# An antibody Fv against an insect single-stranded DNA-binding protein

The surface covered by this Fv was a short helical stretch of a single-stranded DNA-binding protein from Neoptera, together with the edge of a neighbouring strand. It presented charged, aliphatic and aromatic side chains close together. All structures and binding outcomes described here were computed, and none was measured.

Target sequence: MKVSFLFIGLNHVTLLGRVGGDPQKRGSEDHPVVLFTLATHTNHKYSSGEFIQKTDWHKICVFKPKLRDCVYNYLKKGQRILVNGRISYNEFKDAEERNILTTTIIADNIIFFQ

Starting Fv: VH: EVQLVESGGGLVQPGGSLRLSCAASEFTIKKFAMSWVRQAPGKGLEWVSVISKSGSTNYADSVKGRFTISRDNSKNTLYLQMNSLRAEDTGVYYCARGLSSLFEYWGQGTLVTVSS VL: DIQMTQSPSSLSASVGDRVTITCQASQDVSDDLNWYQQKPGKAPKLLIFDVSIMFTGVPSRFSASGSGTDFTFTISSLQPEDIATYYCHQDYNLPWTFGQGTRLEIK

Modelled complex:
């Protein structure tokens, strides 16, 4: 096979937040993944003086074997963590043949806080 | 909380045998890879053997054919059967729980002395 | 077998100092490089895995970096409780091997 050089972009996401629920193991024995949600908060104050807090729920996927197993065994709901990773988009069809777009963050590193 | 307690170490003559035990609590050993790691007096760490979740085993070359790793899931206990012991097998033997190949928890070790 | 060589073999430093330990693999170990701490008379503890990922409960003054064959472990501000021997460990290929250790003492 002939290998060609492609320009590789930068895909980097950093999220600091709190874990929404205990991690779940998914996928097959050959292709395991661990999933959890991470909450981040944004505050906005309008010129009117109105104050709004928004919470975003990020879906985090962990594929790296040692990090995946560490997350599954040690990460708990409510824990504050920093996730470094990359954003990924996937489509699949549901039972009604509708295309569902999902957005996930694939974790490369996690920093555990208290 | 997670605890690993080794036992069965002692003084033994060259050519002798010992069976080490590692009792685990607060987790199920079947769900983890389990290893033995040893440390000769005043020396560094040496991996000895591993048993995977599926029961596959691997050994360091220095112990192949002489040592056998096993587990009893009903007793939640890891074993190391050591035969044809040599002076260079002297050291502290640690039981370790693995995230696969990574040693995340260690027992406090049991001393094996092989001496005439 | 993959040989792991640490430098230095021992060092003394004062509380508050920045401490750096290096580890060199005899061949490429990808990101399968880990660091353990062994305090005197105690079993080892996992500190860092996959080059730079901190295990749970590990103080933030510990960090590590590197790739391939050359790896570095750092304590940003040495504390009295950091007296220990530090080991690098590769789990890329069997047999899994450790460096010879670096003994760290407080001056």
């Amino acid at each position: 096979m002939k290998v060609s050089f492609l320009f590789i972009g930068l895909n980097h996401v950093t999220l600091l937040g709190r874990v929404g629920g205990d991690p779940q193991k998914r996928g097959s024995e050959d292709h395991p993944v661990v999933l959890f949600t991470l909450a981040t908060h944004t505050n906005h104050k309008y010129s009117s003086g109105e104050f709004i807090q928004k919470t975003d729920w990020h879906k985090i996927c962990v594929f790296k074997p040692k990090l995946r197993d560490c997350v599954y065994n040690y990460l708990k709901k409510g824990q504050r963590i920093l996730v470094n990773g990359r954003i990924s988009y996937n489509e699949f069809k549901d039972a009604e043949e509708r295309n569902i777009l999902t957005t996930t963050i694939i974790a490369d590193n996690i920093i555990f806080f208290q | 909380e997670v605890q690993l307690v080794e036992s069965g170490g002692g003084l033994v003559q060259p050519g002798g045998s010992l069976r080490l035990s590692c009792a685990a609590s607060e987790f199920t050993i079947k769900k983890f890879a389990m290893s033995w790691v040893r440390q000769a007096p005043g020396k560094g760490l040496e991996w000895v053997s591993v048993i995977s979740k599926s029961g596959s085993t691997n050994y360091a070359d220095s112990v192949k054919g002489r040592f056998t790793i096993s587990r009893d899931n009903s007793k939640n206990t890891l074993y190391l059967q050591m035969n044809s012991l040599r002076a260079e097998d002297t050291g502290v033997y640690y039981c370790a729980r693995g995230l696969s190949s990574l040693f995340e928890y260690w027992g406090q070790g049991t001393l094996v002395t092989v001496s005439s | 077998d993959i040989q792991m060589t640490q430098s230095p073999s021992s060092l003394s430093a004062s509380v508050g100092d920045r401490v750096t330990i290096t580890c060199q693999a005899s061949q490429d170990v990808s990101d399968d490089l880990n660091w353990y701490q062994q305090k005197p008379g105690k079993a080892p503890k996992l500190l860092i895995f996959d080059v730079s990922i901190m295990f749970t409960g590990v103080p933030s003054r510990f960090s590590a970096s590197g790739s391939g064959t050359d790896f570095t472990f750092t304590i940003s501000s040495l504390q009295p409780e950091d007296i220990a021997t530090y080991y690098c460990h590769q789990d890329y290929n069997l047999p899994w091997t450790f460096g010879q250790g670096t003994r760290l003492e407080i001056k």

Binder residues carry H: or L: for the heavy or light chain, while target residues have no prefix. Numbering runs sequentially along each chain and follows no antibody scheme.

In the starting model, Lys66 formed salt bridges with L:Asp32, L:Asp50 and L:Asp91, with H:Leu102 and L:Phe49 lying against it. Further along the helix, Leu67 and Cys70 met nonpolar side chains, and Tyr74 was hydrogen bonded to H:Arg97 and H:Glu104. Each candidate was made from, and compared with, the best design so far, called the incumbent.

## Candidate 1: L:Asn34Lys

The swap L:Asn34Lys in CDR-L1 ranked far worse than the starting design. The asparagine had only grazed Lys66, and with lysine in its place the complex could not be modelled reliably. A positive charge so close to Lys66 probably repelled it or competed for the surrounding aspartates.

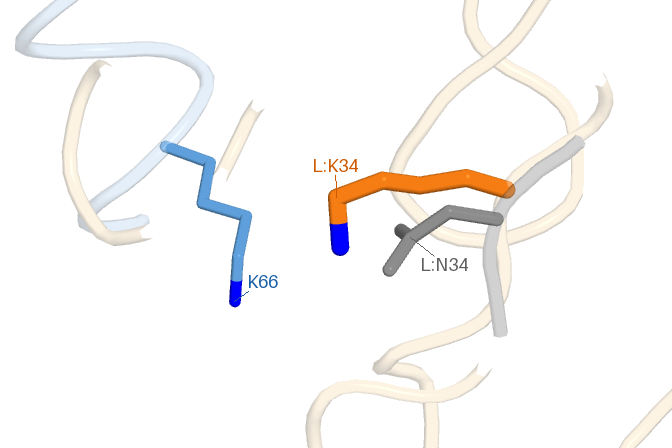
L:Asn34Lys near Lys66, with the old side chain gray, the new one orange and target residues blue. Only one of the repeated predictions is pictured each time, with dashes for its possible hydrogen bonds; the text follows the consensus of the predictions, so the two can differ.

## Candidate 2: H:Arg97Trp

With H:Arg97Trp, at the base of CDR-H3, the design ranked worse. Arginine had hydrogen bonded to Tyr74, whereas tryptophan made no lasting contact with the target. H:Leu99 traded Cys70 for Asn73, and L:Thr56 lost touch with Tyr74. The rigid indole seemed a poor substitute for a long, flexible hydrogen bond donor.

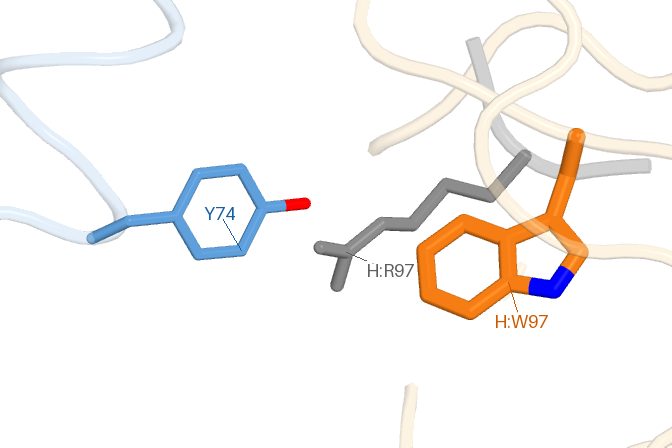
H:Arg97Trp beside target Tyr74.

## Candidate 3: L:Phe49Met

The framework swap L:Phe49Met ranked far worse. Phenylalanine had rested against Lys66, Leu67 and Cys70, and the methionine variant yielded no dependable binding geometry. Both side chains are hydrophobic, which suggested that this site also needed the breadth and rigidity of a ring.

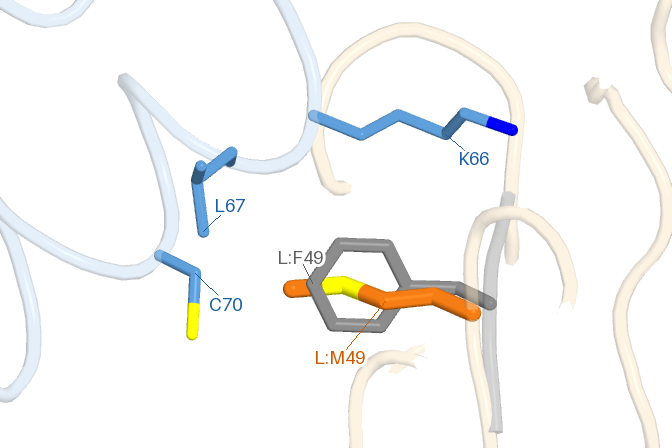
L:Phe49Met with target Lys66, Leu67 and Cys70.

## Candidate 4: H:Phe32Asn, H:Ala33Lys, H:Tyr105Trp and L:Tyr92Lys

Together, H:Phe32Asn, H:Ala33Lys, H:Tyr105Trp and L:Tyr92Lys ranked better, and all were carried into the new incumbent. H:Trp105 only brushed Tyr74, where tyrosine had made fuller contact, and H:Asn32 gave up a marginal contact with Asn73. The other two positions had no persistent target contact before or after. Elsewhere, H:Ser100 settled against Lys66. These shifts did not clearly explain the gain, and no single swap could be credited.

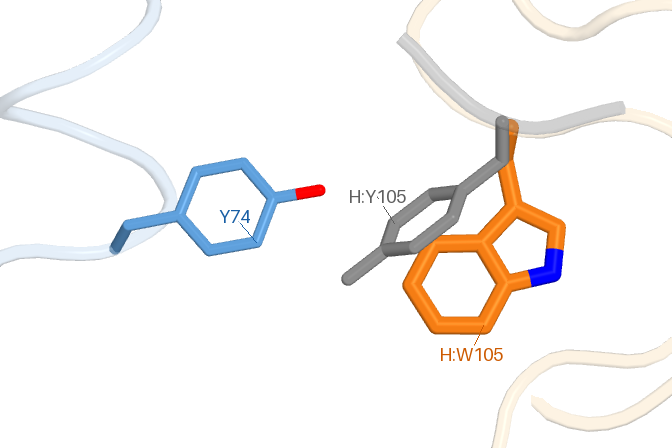
H:Tyr105Trp beside target Tyr74.

## Candidate 5: H:Ser100Asn

H:Ser100Asn in CDR-H3 ranked better and became the incumbent. Serine had touched Lys66, while asparagine lay against both Pro65 and Lys66 and hydrogen bonded to Asp69. The adjacent H:Leu99 also gained contact with Asn73. An amide is a good donor to a carboxylate, and its extra reach plausibly helped the loop fit this end of the helix.

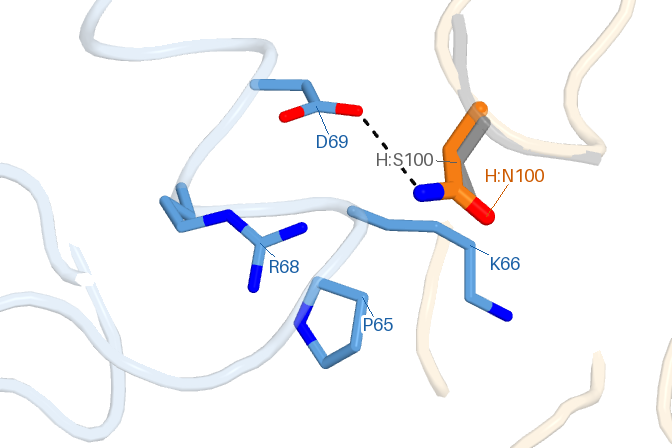
H:Ser100Asn with target Pro65, Lys66, Arg68 and Asp69.

## Candidate 6: H:Leu102Met, L:Phe49Val, L:Ser52Gln and L:Phe55Leu

Combining H:Leu102Met, L:Phe49Val, L:Ser52Gln and L:Phe55Leu gave a candidate that ranked far worse. H:Met102 still touched Lys66, and L:Gln52 remained peripheral, skimming Asn109 and Ile111. However, L:Val49 kept only Cys70, losing Lys66 and Leu67, and L:Leu55 kept Tyr74 but lost Cys70. L:Ile53 reached Phe112, but the H:Arg97 bond to Tyr74 disappeared. Thinner hydrophobic cover over the helix was a likely cause, consistent with candidate 3, although the swaps were not separated.

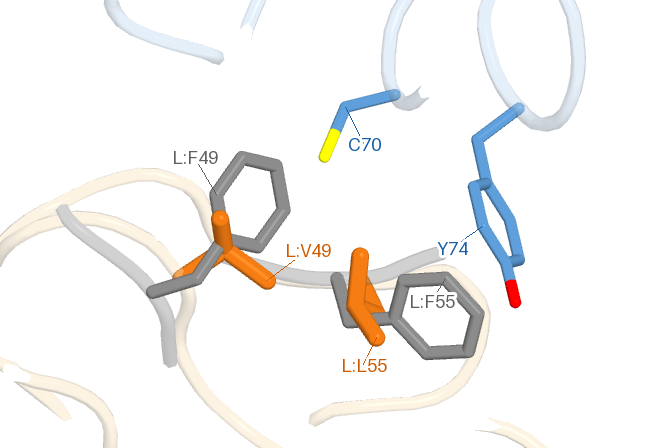
L:Phe49Val and L:Phe55Leu near Cys70 and Tyr74, with the old binder laid onto the new pose.

## Candidate 7: H:Leu102Ile, L:Asp32Lys, L:Asp50Arg and L:Thr56Glu

The set H:Leu102Ile, L:Asp32Lys, L:Asp50Arg and L:Thr56Glu ranked far worse, and its placement on the target was uncertain. Both aspartates had formed salt bridges with Lys66, so reversing their charges would be expected to turn attraction into repulsion. The candidate also reshaped the leucine beside Lys66 and put a charge where threonine had met Tyr74 and Phe112. The charge reversals were the most plausible, though unproven, cause.

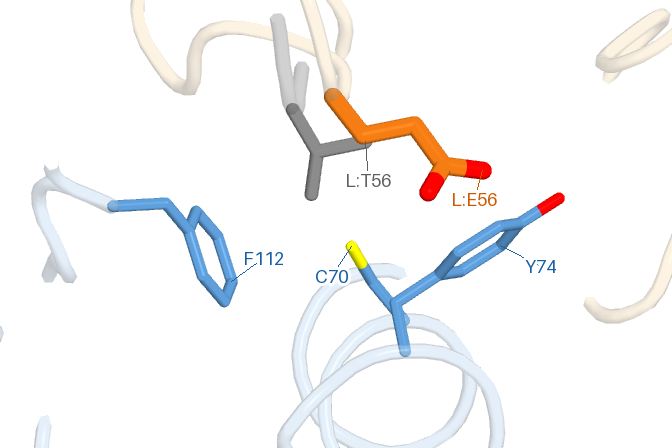
L:Thr56Glu near Cys70, Tyr74 and Phe112, with the variant laid onto the earlier design's pose.

## Candidate 8: H:Ser54Asp

H:Ser54Asp in CDR-H2 left the ranking about level, and the incumbent stayed. Neither serine nor aspartate engaged the target consistently. A close approach between the like charges of H:Lys53 and Lys25 vanished, without evident benefit.

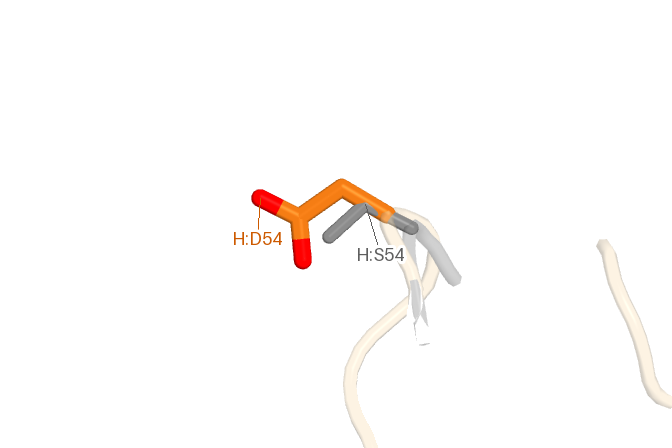
H:Ser54Asp, with no target residue close enough to be drawn.

## Candidate 9: L:Ile53Ser

The CDR-L2 swap L:Ile53Ser ranked far worse. Isoleucine had leaned on Leu67 and Asn109, whereas serine hydrogen bonded to the backbone of Ile110. Other contacts appeared too: L:Asp31 formed a salt bridge with Lys64, and L:Met54 made a backbone hydrogen bond to Ile110 and touched Ile111. These apparently could not repay the lost hydrophobic contact with Leu67, perhaps because polar groups must shed water before they can pair.

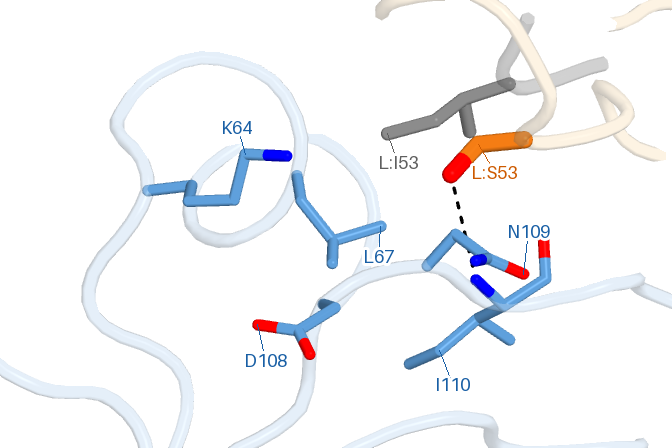
L:Ile53Ser with target Lys64, Leu67, Asp108, Asn109 and Ile110.

## Candidate 10: H:Lys31Asp, H:Asn32Phe, H:Ser54Lys and H:Asn100Ser

A candidate bearing H:Lys31Asp, H:Asn32Phe, H:Ser54Lys and H:Asn100Ser ranked about the same as the incumbent and was not adopted. Position H:31 stayed off the target, the restored H:Phe32 met Asn73, and H:Lys54 formed a new salt bridge with Glu29. H:Ser100 retained contact with Pro65 and Lys66 and bonded to Asp69 through the backbone. The new contacts may have offset the loss of the amide, but individual effects remained unresolved.

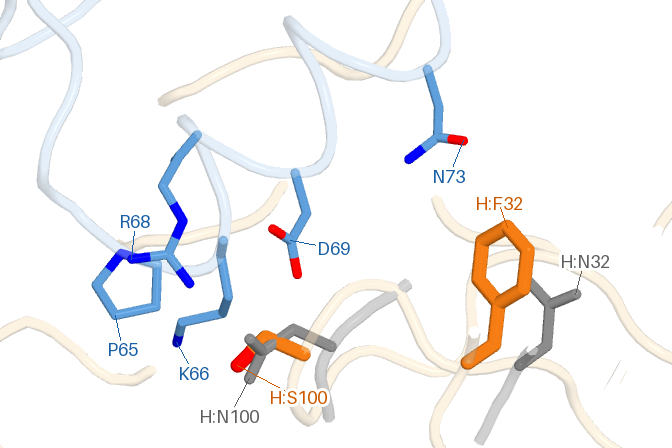
H:Asn100Ser and H:Asn32Phe with target Pro65, Lys66, Arg68, Asp69 and Asn73.

## Candidate 11: H:Ser101Asp, L:Asn34Gln, L:Ser52Phe and L:Asp91Ser

When H:Ser101Asp, L:Asn34Gln, L:Ser52Phe and L:Asp91Ser were introduced together, the design ranked far worse and no trustworthy complex emerged. L:Asp91 had supplied a salt bridge to Lys66, which serine could not form. The other swaps enlarged residues that had lightly touched Lys66 (H:Ser101 and L:Asn34) or Asn109 (L:Ser52). Either the lost bridge or crowding could have been responsible, and the added aspartate did not rescue the combination.

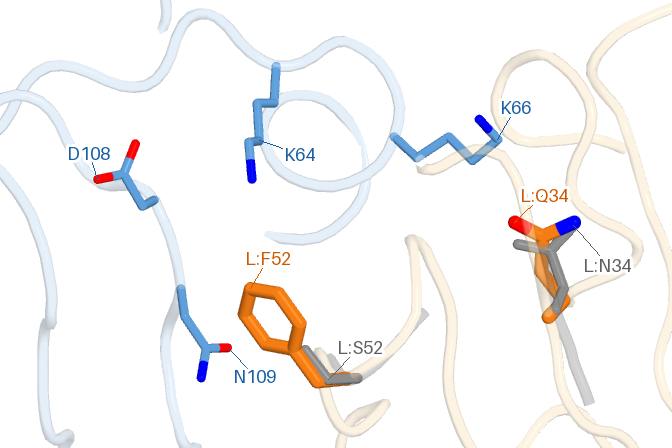
L:Ser52Phe and L:Asn34Gln near target Lys64, Lys66, Asp108 and Asn109.

## Candidate 12: H:Leu102Glu

On its own, H:Leu102Glu ranked far worse. Leucine had lain against Lys66, and glutamate left the Fv without a well-defined position on the target. An acid beside a lysine may look attractive, but Lys66 already had aspartate partners. The swap probably removed nonpolar cover from the lysine's hydrocarbon stem while adding charge to an already acidic pocket.

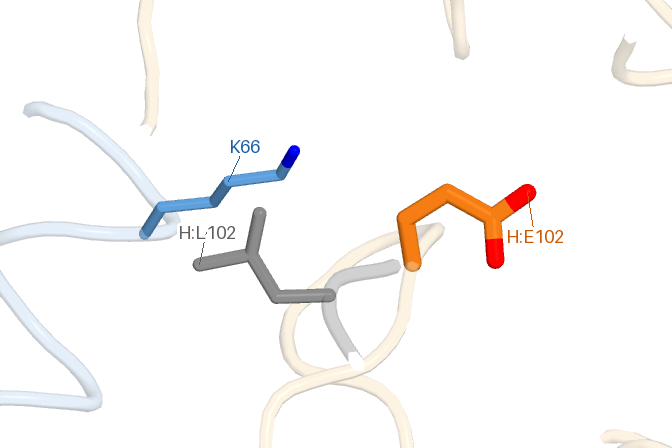
H:Leu102Glu beside target Lys66.

## Candidate 13: H:Leu102Tyr, L:Phe49Arg, L:Ser52Arg and L:Asp91Glu

H:Leu102Tyr, L:Phe49Arg, L:Ser52Arg and L:Asp91Glu jointly ranked far worse, with no reliable model of the complex. The leucine and aspartate that had contacted Lys66 both grew larger, the ring over Leu67 and Cys70 became a cation, and another arginine replaced the serine near Asn109. Crowding and repulsion around Lys66 were both plausible, but the blame could not be divided.

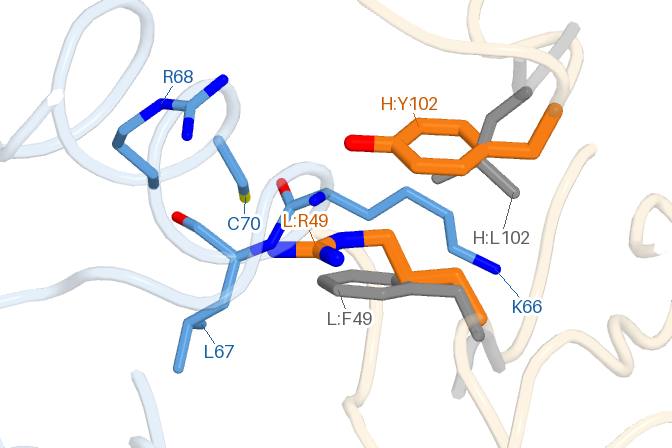
L:Phe49Arg and H:Leu102Tyr near Lys66, Leu67, Arg68 and Cys70, with the variant laid onto the earlier design's pose.

## Candidate 14: H:Leu99Tyr

Replacing a CDR-H3 leucine, H:Leu99Tyr ranked worse. Leucine had nestled among Asp69, Cys70, Asn73 and Tyr74. Tyrosine kept the others but lost Cys70, and the H:Arg97 hydrogen bond to Tyr74 also went. The larger, flat side chain seemed to fit this hollow less well and to disturb its neighbour.

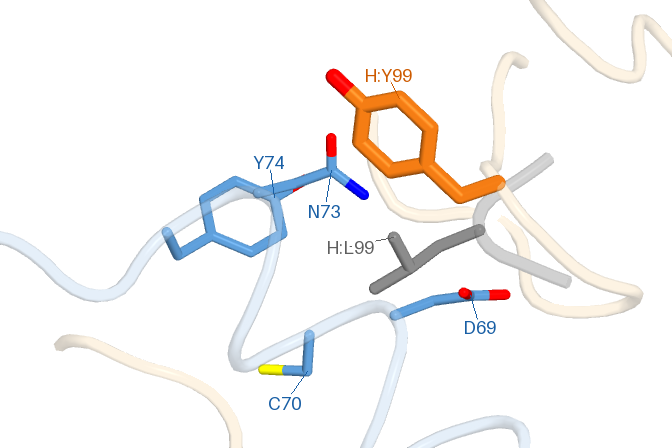
H:Leu99Tyr with target Asp69, Cys70, Asn73 and Tyr74.

## Candidate 15: H:Glu104Asp

The conservative swap H:Glu104Asp in CDR-H3 ranked better and was kept in the new incumbent. Both acids touched Tyr74 and hydrogen bonded to it, so the contacts alone did not explain the gain. The shorter side chain may have held the same bond at a smaller cost in flexibility.

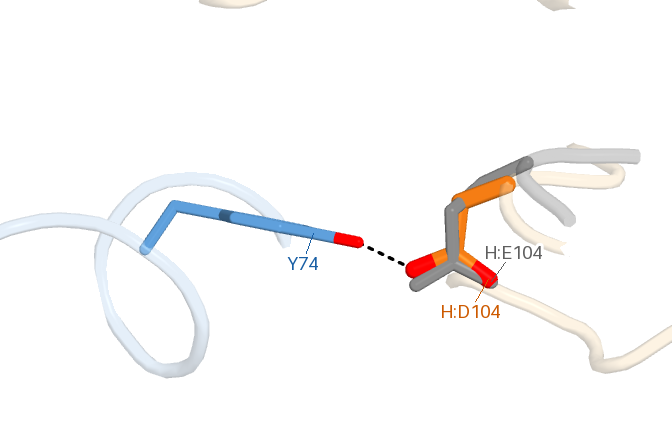
H:Glu104Asp beside target Tyr74.

## Candidate 16: L:Thr56Ile

With L:Thr56Ile in CDR-L2, the ranking was essentially unchanged and the incumbent stood. Threonine and isoleucine, both branched at the beta carbon, each rested against Tyr74 and Phe112. Neither the hydroxyl nor the added nonpolar bulk appeared to offer an advantage.

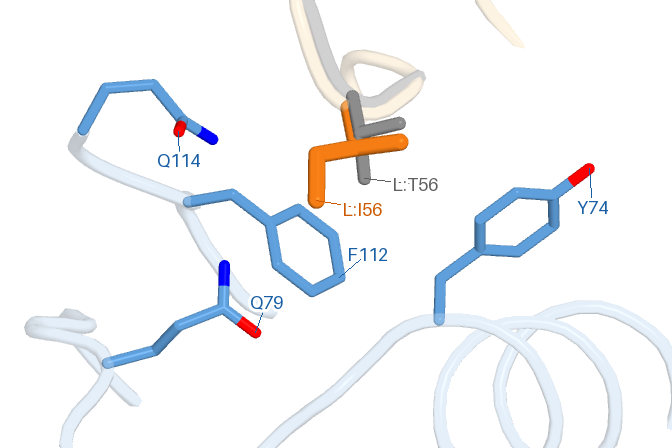
L:Thr56Ile with target Tyr74, Gln79, Phe112 and Gln114.

## The resulting design

Candidate 15 was the best overall and ranked far better than the start, with a confidently predicted interface. It carried H:Phe32Asn, H:Ala33Lys, H:Ser100Asn, H:Glu104Asp, H:Tyr105Trp and L:Tyr92Lys.

Final Fv: VH: EVQLVESGGGLVQPGGSLRLSCAASEFTIKKNKMSWVRQAPGKGLEWVSVISKSGSTNYADSVKGRFTISRDNSKNTLYLQMNSLRAEDTGVYYCARGLNSLFDWWGQGTLVTVSS VL: DIQMTQSPSSLSASVGDRVTITCQASQDVSDDLNWYQQKPGKAPKLLIFDVSIMFTGVPSRFSASGSGTDFTFTISSLQPEDIATYYCHQDKNLPWTFGQGTRLEIK

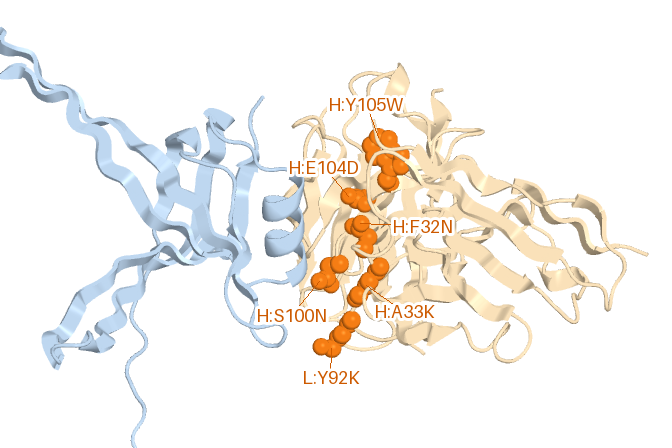
The whole final complex, with the target pale blue, the binder pale orange and side chains that differ from the start as orange spheres.

## What the target wanted from a binder

Around Lys66, the predictions favored acidic partners for the charged tip and nonpolar cover for the stem. L:Asp32, L:Asp50 and L:Asp91 supplied the former, although they were only ever changed alongside other residues, and H:Leu102 and L:Phe49 supplied the latter. Lysine at L:34 and glutamate at H:102 were each sharply disfavored.

Over Leu67 and Cys70, the models preferred well-fitted hydrophobic side chains: an aromatic ring at L:49, isoleucine at L:53 and leucine at H:99, with L:Phe55 spanning Cys70 and Tyr74. At the ends of the helix they favored polar partners, namely asparagine at H:100 for Asp69, and arginine at H:97 with the shorter acid at H:104 for Tyr74. Positions H:54 and L:56 showed some tolerance.

The changes to avoid, by these predictions, were new positive charge beside Lys66, loss of the L:49 ring, bulky aromatics at H:97 or H:99, and trading hydrophobic contact with Leu67 for polar bonds at the rim.